The target was a DUF3368 domain-containing protein from Cyanobacteriota.

Target sequence: MIIVSDTSPINNLAAINHLHLLHQLYGTVLIPEAVYQELTDPNFPVAGATEVQTFDWIQTRAVSDRTLVEALSNELDIGEAEAIVLAVEIKAEVG

Starting nanobody, numbered sequentially along the chain: DVQLQASGGGSVQAGGSLRLSCVASQNVSSFLLMGWYRQVPGSQRERVALIFRDVTILAGSVEGRFTISRDNAKNSIYLQMNNLKPEDSAVYYCRAVKNNPYWGQGTQVTVSS

Predicted structure:
């Protein structure tokens, strides 16, 4: 099973040393580039930064439909918007 | 102009269930995004659930207990609320976004301990 994650699940589970649960439940976790940038910003160190850079089961993907991301960003933050669009794109690849 | 009519609120004991409905005056498939927000007096509205095509997002506080769905034939979205807790008590609002955002009238949910 493949899932798309935004920042909060990764940050919160890493903070309590439970990030491995995502691997156990889902196998591969995808994050959009905006989520990767949020987690790895050197000016704002957060839990999960090392793991997204080093765990081979957390993979970063670029979102193709930038127009749709922009439309959703009026209602959502950029990480959420990218995660939703990535989920749509992944579903279309599988379907 | 877009009109949204929310319904299905009521009083229920903790652990109970309710199903909220929101009927739109336009095809629900024509909206970029729809969802549910809630508000207790003195607080800002908080996002509870969103639906975008087949993708749904739930607030962490309701994940596992609430489900959002869409029925194109009835021009409606729904919020199925299970295992209700007193902290879920609020006025629930339907929201839809097309070119502009629109709000429905609220429906009160009251959960007794």
């Amino acid at each position: 099973m493949i899932i798309v994650s935004d920042t909060s699940p990764i940050n919160n589970l890493a903070a309590i040393n439970h990030l491995h649960l995502l691997h156990q439940l889902y196998g591969t976790v995808l994050i959009p580039e905006a989520v990767y940038q949020e987690l790895t910003d050197p000016n704002f160190p957060v839990a999960g930064a090392t793991e997204v850079q080093t765990f081979d089961w957390i993979q970063t993907r670029a979102v193709s439909d930038r127009t749709l991301v922009e439309a959703l960003s009026n209602e959502l933050d950029i990480g959420e918007a990218e995660a939703i669009v990535l989920a749509v794109e992944i579903k279309a690849e599988v379907g | 102009d877009v009109q949204l009519q929310a319904s299905g609120g009521g009083s229920v004991q903790a652990g109970g269930s309710l199903r909220l409905s929101c009927v739109a005056s336009q095809n629900v498939s024509s909206f970029l995004l729809m969802g549910w927000y809630r508000q207790v007096p003195g607080s800002q509205r908080e996002r509870v659930a969103l639906i975008f095509r087949d993708v749904t997002i739930l607030a962490g506080s309701v994940e596992g207990r609430f489900t959002i769905s869409r029925d194109n034939a009835k021009n409606s979205i729904y919020l199925q609320m299970n295992n209700l807790k007193p902290e879920d008590s609020a006025v629930y609002y339907c929201r839809a976004v097309k070119n502009n955002p629109y709000w429905g009238q609220g429906t009160q949910v009251t959960v007794s301990s």

Nothing here was measured: the structures were predicted, and each outcome came from comparing the computed interfaces.

## Step 1: CDR2 and CDR3

The binder mutations R53F+V97T ranked far worse than the starting design, our first baseline. R53 had grazed the target's L68 and V88, and V97 had rested against its E75. The variant had no reliable pose, so we could not tell which mutation was responsible.

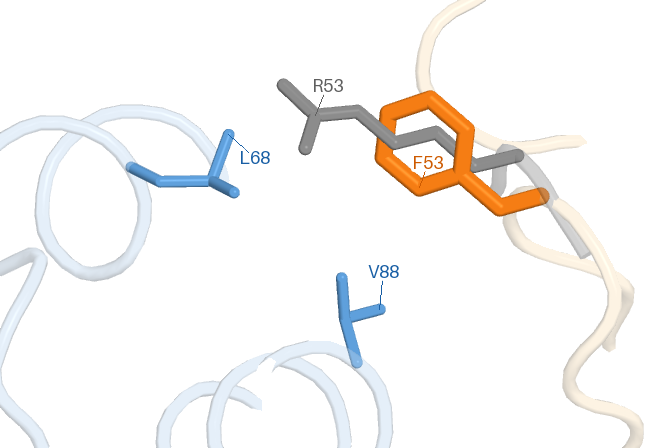
R53F beside target L68 and V88, with the old side chain gray, the new one orange and target residues blue. Each close-up shows one of several predicted models, with close polar atoms joined by dashes; the text counts only contacts that most of the models share.

## Step 2: Positions 50 and 54

L50Y+D54N brought a large predicted loss. In CDR2, L50 had packed against the target's L76, and D54 had formed a salt bridge with its K91. Tyrosine added bulk and asparagine removed a charge, but without a credible complex, either explanation remained a guess.

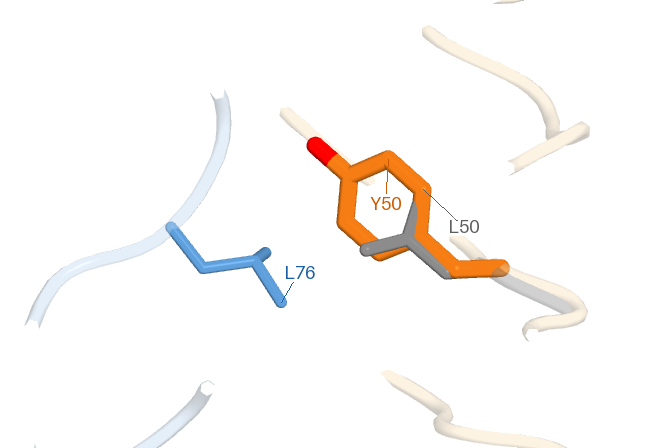
L50Y near target L76, with the variant laid onto the earlier pose.

## Step 3: Position 53

R53Q scored about level with the baseline and was not kept. Glutamine settled against the target's V88, which arginine had only brushed. Apparently the positive charge mattered little here.

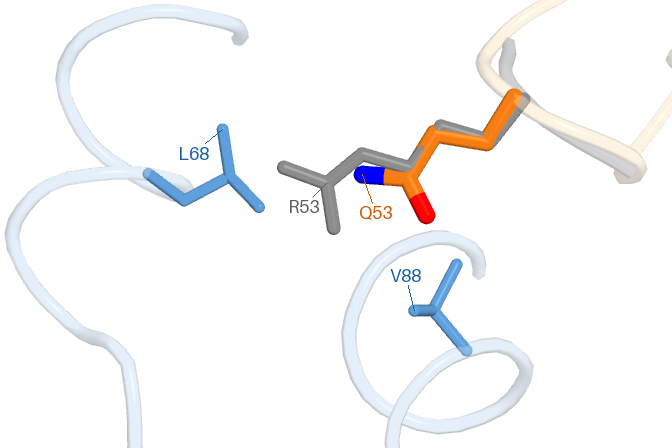
R53Q with target L68 and V88.

## Step 4: Position 52

With F52V, computed binding went up, and we had a new baseline. This CDR2 phenylalanine had reached the target's L68, L72, I84 and V88, whereas valine kept just L72 and I84. So the gain came with a narrower reach. Perhaps a compact hydrophobic side chain let the loop sit more comfortably on this helical surface.

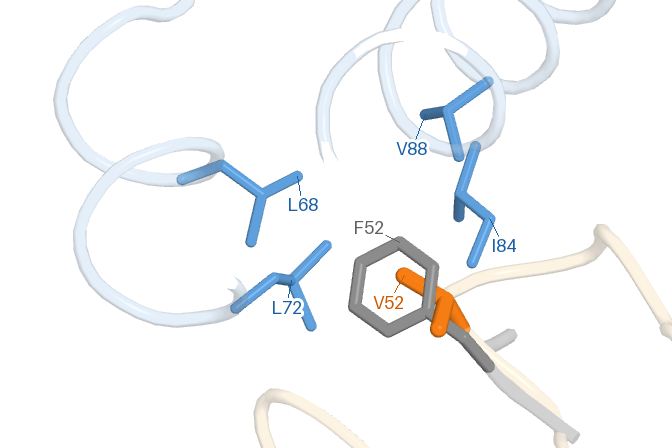
F52V with target L68, L72, I84 and V88.

## Step 5: Positions 52 and 53

V52H+R53L left the ranking essentially unchanged, so the baseline stayed. Histidine held the target's I84 but traded L72 for L68, while leucine lay on V88 as arginine had. The binder's L33 and I57 picked up target L76 and E80, respectively. Meanwhile, its D54 lost a backbone hydrogen bond to target K91, and its V55 lost V88. These shifts may have cancelled out.

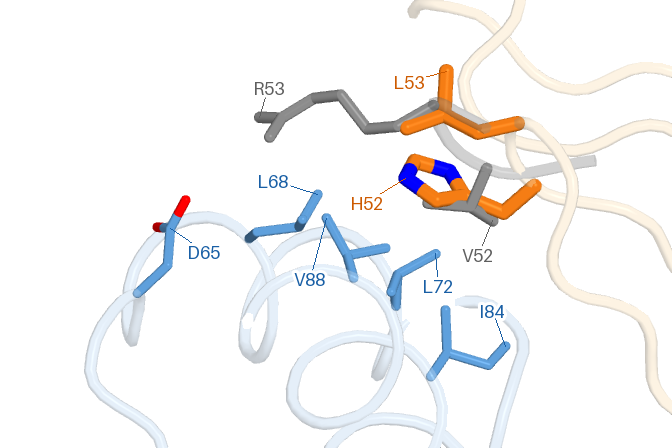
V52H+R53L with target D65, L68, L72, I84 and V88.

## Step 6: Positions 56 and 57

T56G+I57L ranked better and was carried forward. Neither threonine nor glycine at 56 made a lasting contact. Next door, isoleucine had leaned on the target's I84, and leucine met L76 and E80 instead, while binder D54 stopped packing against target K91. Leucine's shape may have suited this spot, or glycine may have freed the loop; the pair did not separate those ideas.

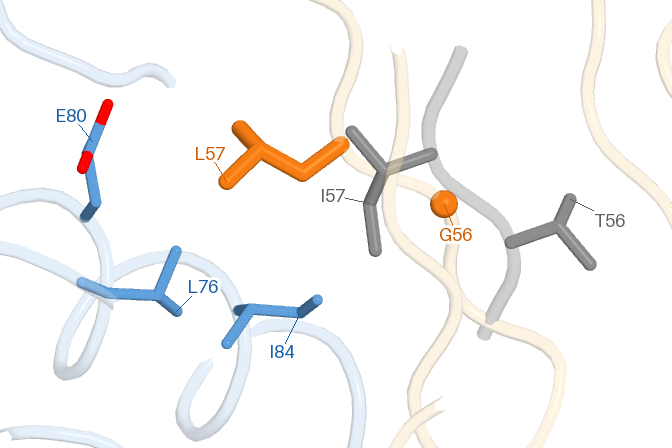
I57L and T56G with target L76, E80 and I84.

## Step 7: CDR1 and CDR2

S30D+R53E+D54N gave a predicted gain and became the baseline. Position 30, in CDR1, had no steady contact before or after. Glutamate at 53 kept the packing on target V88, and asparagine at 54 gave up what had become a faint touch on target K91. The contacts did not explain the gain, although the original salt bridge to K91 appeared dispensable.

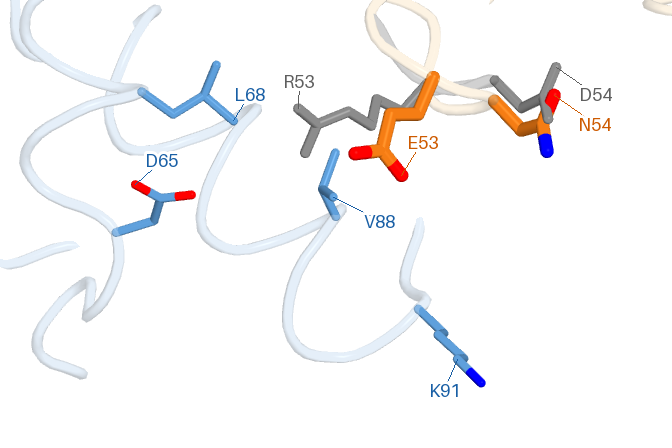
R53E and D54N with target D65, L68, V88 and K91.

## Step 8: Positions 55 and 56

V55P+G56D scored far below the baseline. V55 had covered the target's hydrophobic I84, A87 and V88, while G56 skimmed its V94. No dependable pose emerged. Proline restricts the backbone, as does replacing glycine, so either could have distorted CDR2.

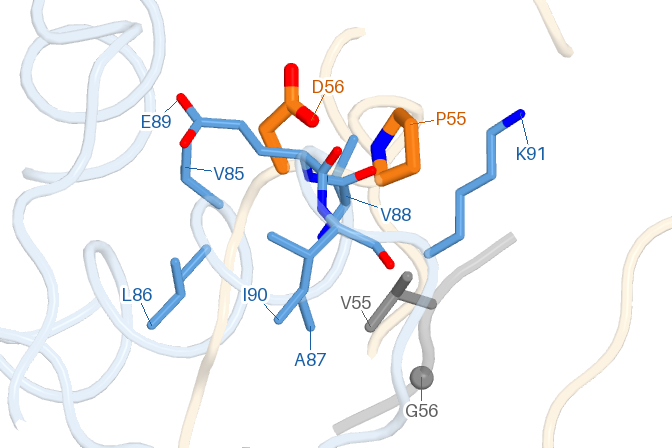
V55P+G56D, laid onto the earlier pose, near target residues V85 through K91.

## Step 9: Positions 52 and 53

For V52H+E53L, computed binding fell sharply. Histidine again swapped the target's L72 for L68 while keeping I84, and leucine stayed on V88. Binder L57 gained target I84, but framework R47 lost a hydrogen bond to the backbone of target E75. Notice that this same histidine and leucine had been neutral in step 5. Their effect seemed to depend on the surrounding sequence, or on leucine now replacing glutamate.

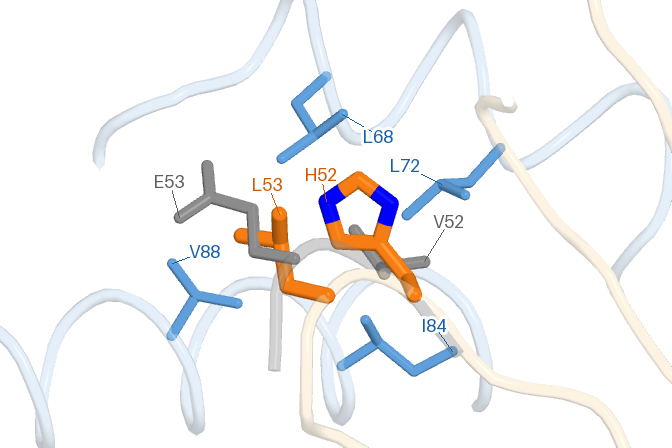
V52H+E53L with target L68, L72, I84 and V88.

## Step 10: Positions 32, 50 and 57

L32K+L50R+L57S ranked far worse. On the target, CDR1's L32 had covered A71 and L72, L50 had met L76, and L57 had rested on E80. The variant could not be placed with confidence. Exchanging all these leucines for charged or polar residues probably removed too much hydrophobic packing.

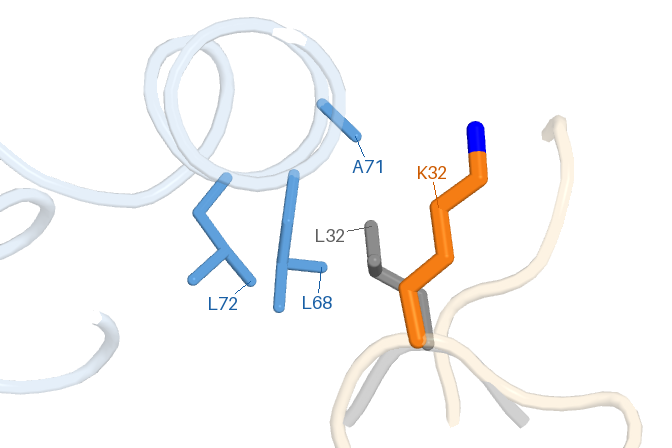
L32K with target L68, A71 and L72.

## Step 11: Positions 52 and 57

A large predicted loss followed V52I+L57Q. Isoleucine kept valine's partners, target L72 and I84. Glutamine only grazed target L76, E80 and I84, where leucine had packed against E80. That looser fit was a plausible cause, though the extra bulk at 52 could also have contributed.

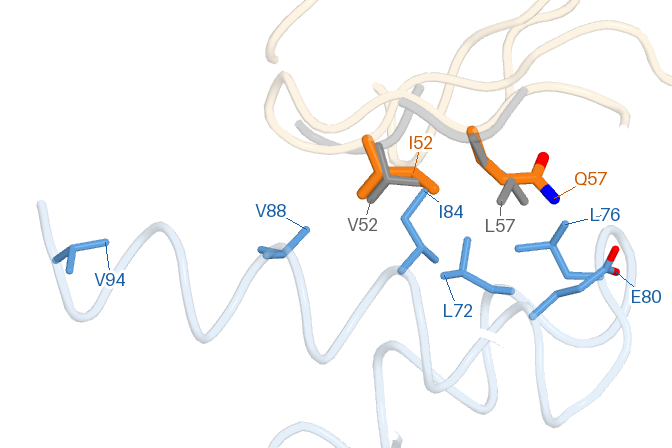
V52I+L57Q with target L72, L76, E80, I84, V88 and V94.

## Step 12: Position 57

L57Y alone scored far below the baseline. Yet tyrosine kept the target's E80, added I84 and hydrogen-bonded to D6, and binder N54 gained a backbone hydrogen bond to target K91. What disappeared was binder V55's packing on I84. The ring may have displaced that valine, at a cost the new hydrogen bonds did not repay.

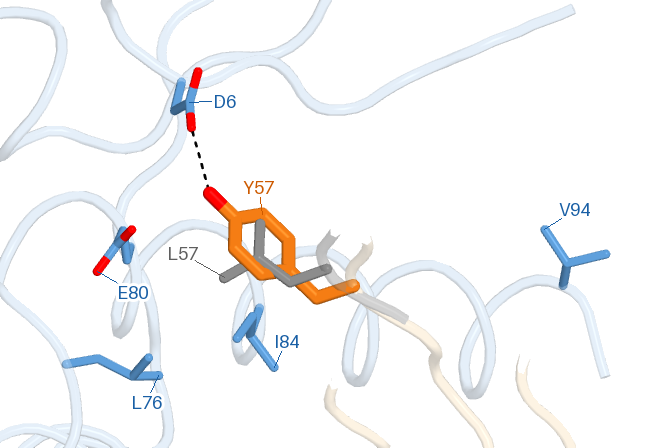
L57Y with target D6, L76, E80, I84 and V94.

## Step 13: Position 95

R95K made no real difference to the ranking, and the baseline kept arginine. Both side chains reached from CDR3 to form a salt bridge with the target's E75, suggesting that the positive charge mattered more than its exact shape.

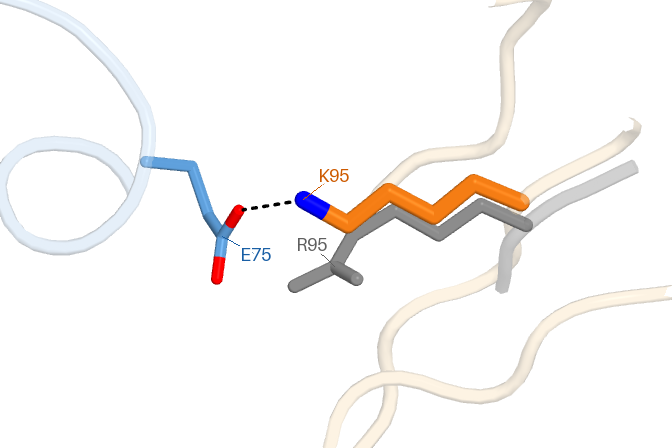
R95K with target E75.

## Step 14: Positions 32 and 52

Computed binding dropped steeply with L32E+V52W. L32 had lain on the target's A71 and L72, and V52 on its L72 and I84. The variant lacked a trustworthy pose. A charge against that nonpolar patch, or a large ring in valine's place, could each have disrupted the fit.

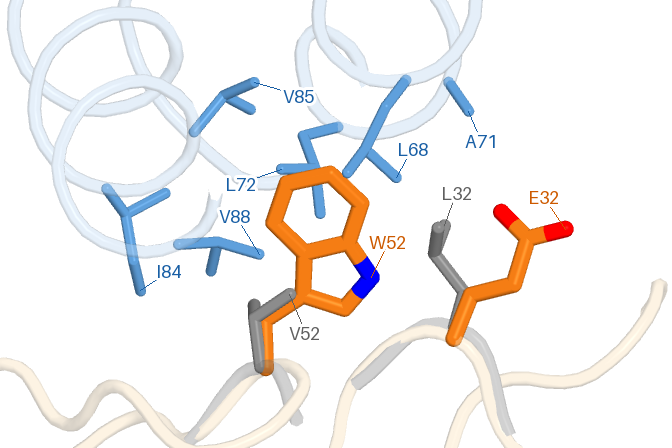
V52W and L32E, laid onto the earlier pose, with target L68, A71, L72, I84, V85 and V88.

## Step 15: Position 56

G56F ranked far worse. Glycine had lightly touched the target's V94, and phenylalanine found no stable partner. The losses appeared elsewhere: binder L33 left target L72, L57 left target E80, and R47 lost its hydrogen bond to the target's E75 backbone. This suggested that position 56 acted through the shape of the loop.

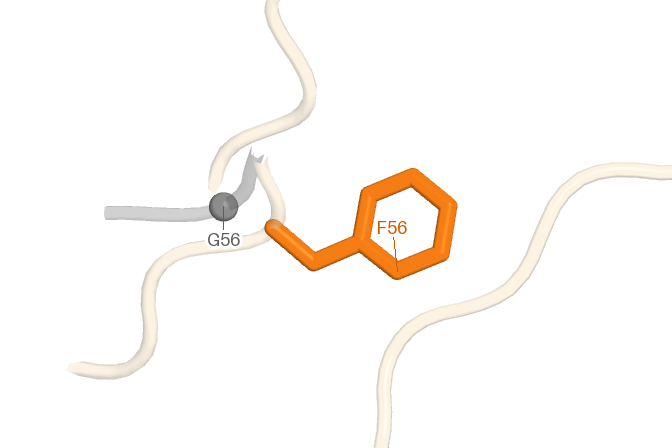
G56F, with no target residue close enough to be drawn.

## Step 16: Positions 33, 52 and 57

L33N+V52T+L57G produced a large predicted loss, with no convincing pose. CDR1's L33 had packed on the target's L72 and E75, V52 on its L72 and I84, and L57 on its E80. Each mutation removed nonpolar surface, a likely reason, though their shares could not be separated.

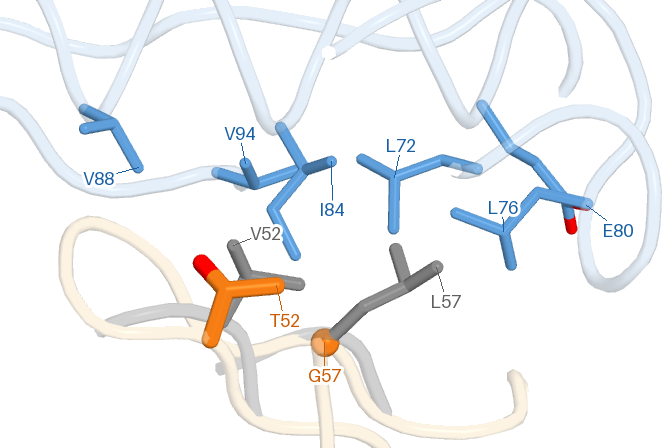
L57G and V52T, laid onto the earlier pose, with target L72, L76, E80, I84, V88 and V94.

## Step 17: Position 50

L50F scored below the baseline. Phenylalanine still met the target's L76, but binder R47 lost its hydrogen bond to the backbone of target E75. The larger ring may have nudged the two proteins out of alignment.

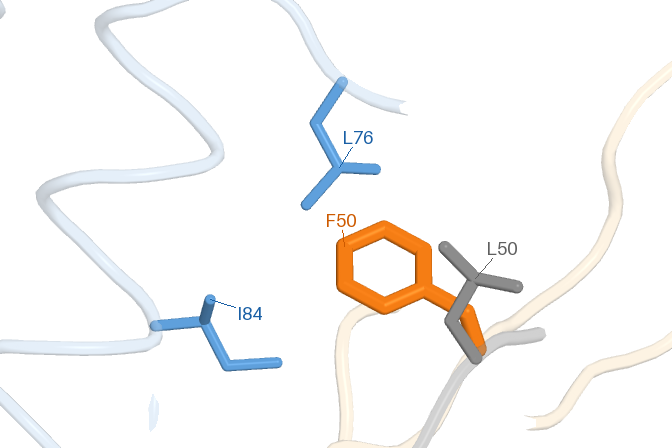
L50F with target L76 and I84.

## Step 18: Positions 32, 56 and 57

With L32G+G56P+L57E, computed binding went far down, and the pose was uncertain. The original residues had met the target's A71 and L72, its V94 (lightly) and its E80, respectively. Deleting a hydrophobic side chain, stiffening the loop and placing glutamate beside glutamate were all possible causes.

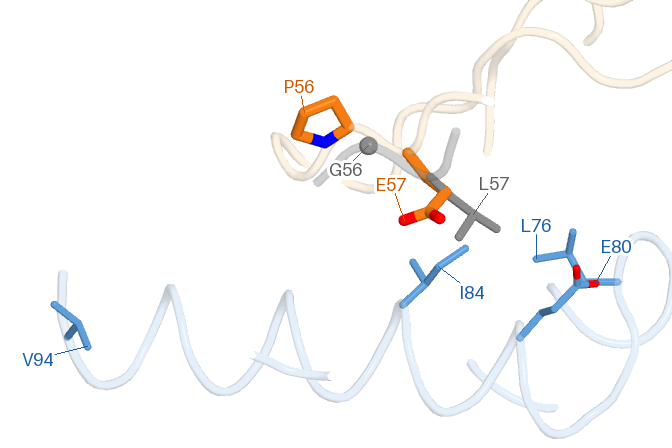
L57E and G56P with target L76, E80, I84 and V94.

## What the predictions favored

The best design came from step 7 and carried S30D+F52V+R53E+D54N+T56G+I57L. It ranked far better than the start, with a moderately confident predicted interface.

Final sequence: DVQLQASGGGSVQAGGSLRLSCVASQNVSDFLLMGWYRQVPGSQRERVALIVENVGLLAGSVEGRFTISRDNAKNSIYLQMNNLKPEDSAVYYCRAVKNNPYWGQGTQVTVSS

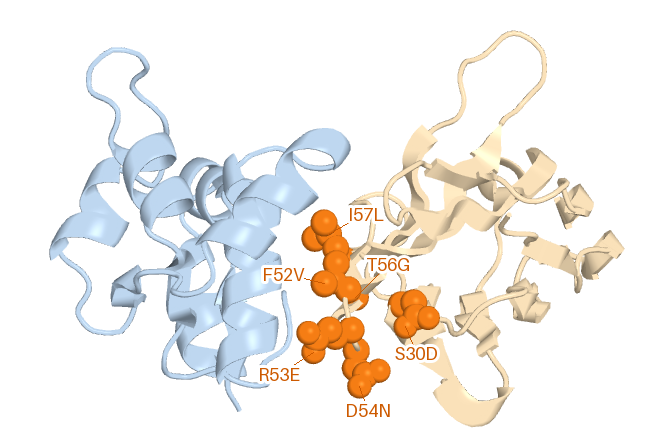
The whole final complex, with the target pale blue, the binder pale orange and side chains that differ from the start as orange spheres.

So what did this target want? The predictions favored aliphatic side chains on its largely hydrophobic face: binder L32 on target A71 and L72, L33 on L72 and E75, L50 on L76, V52 on L72 and I84, and V55 on I84, A87 and V88. Binder L57 and V97 packed against target E80 and E75, respectively. Position 53, over target V88, appeared more tolerant.

The target's glutamates were also met by positive charges. Binder R47 formed a salt bridge with E80 and a hydrogen bond to the E75 backbone, and either arginine or lysine at 95 paired with E75.

The clearest things to avoid were aromatic rings at 50, 56 and 57, where leucine, glycine and leucine ranked better, and at 52, where valine outranked phenylalanine. Prolines in CDR2 and polar replacements for the packing leucines also fared poorly, though only in combinations. Throughout, the predictions seemed to favor a snug fit over additional contacts.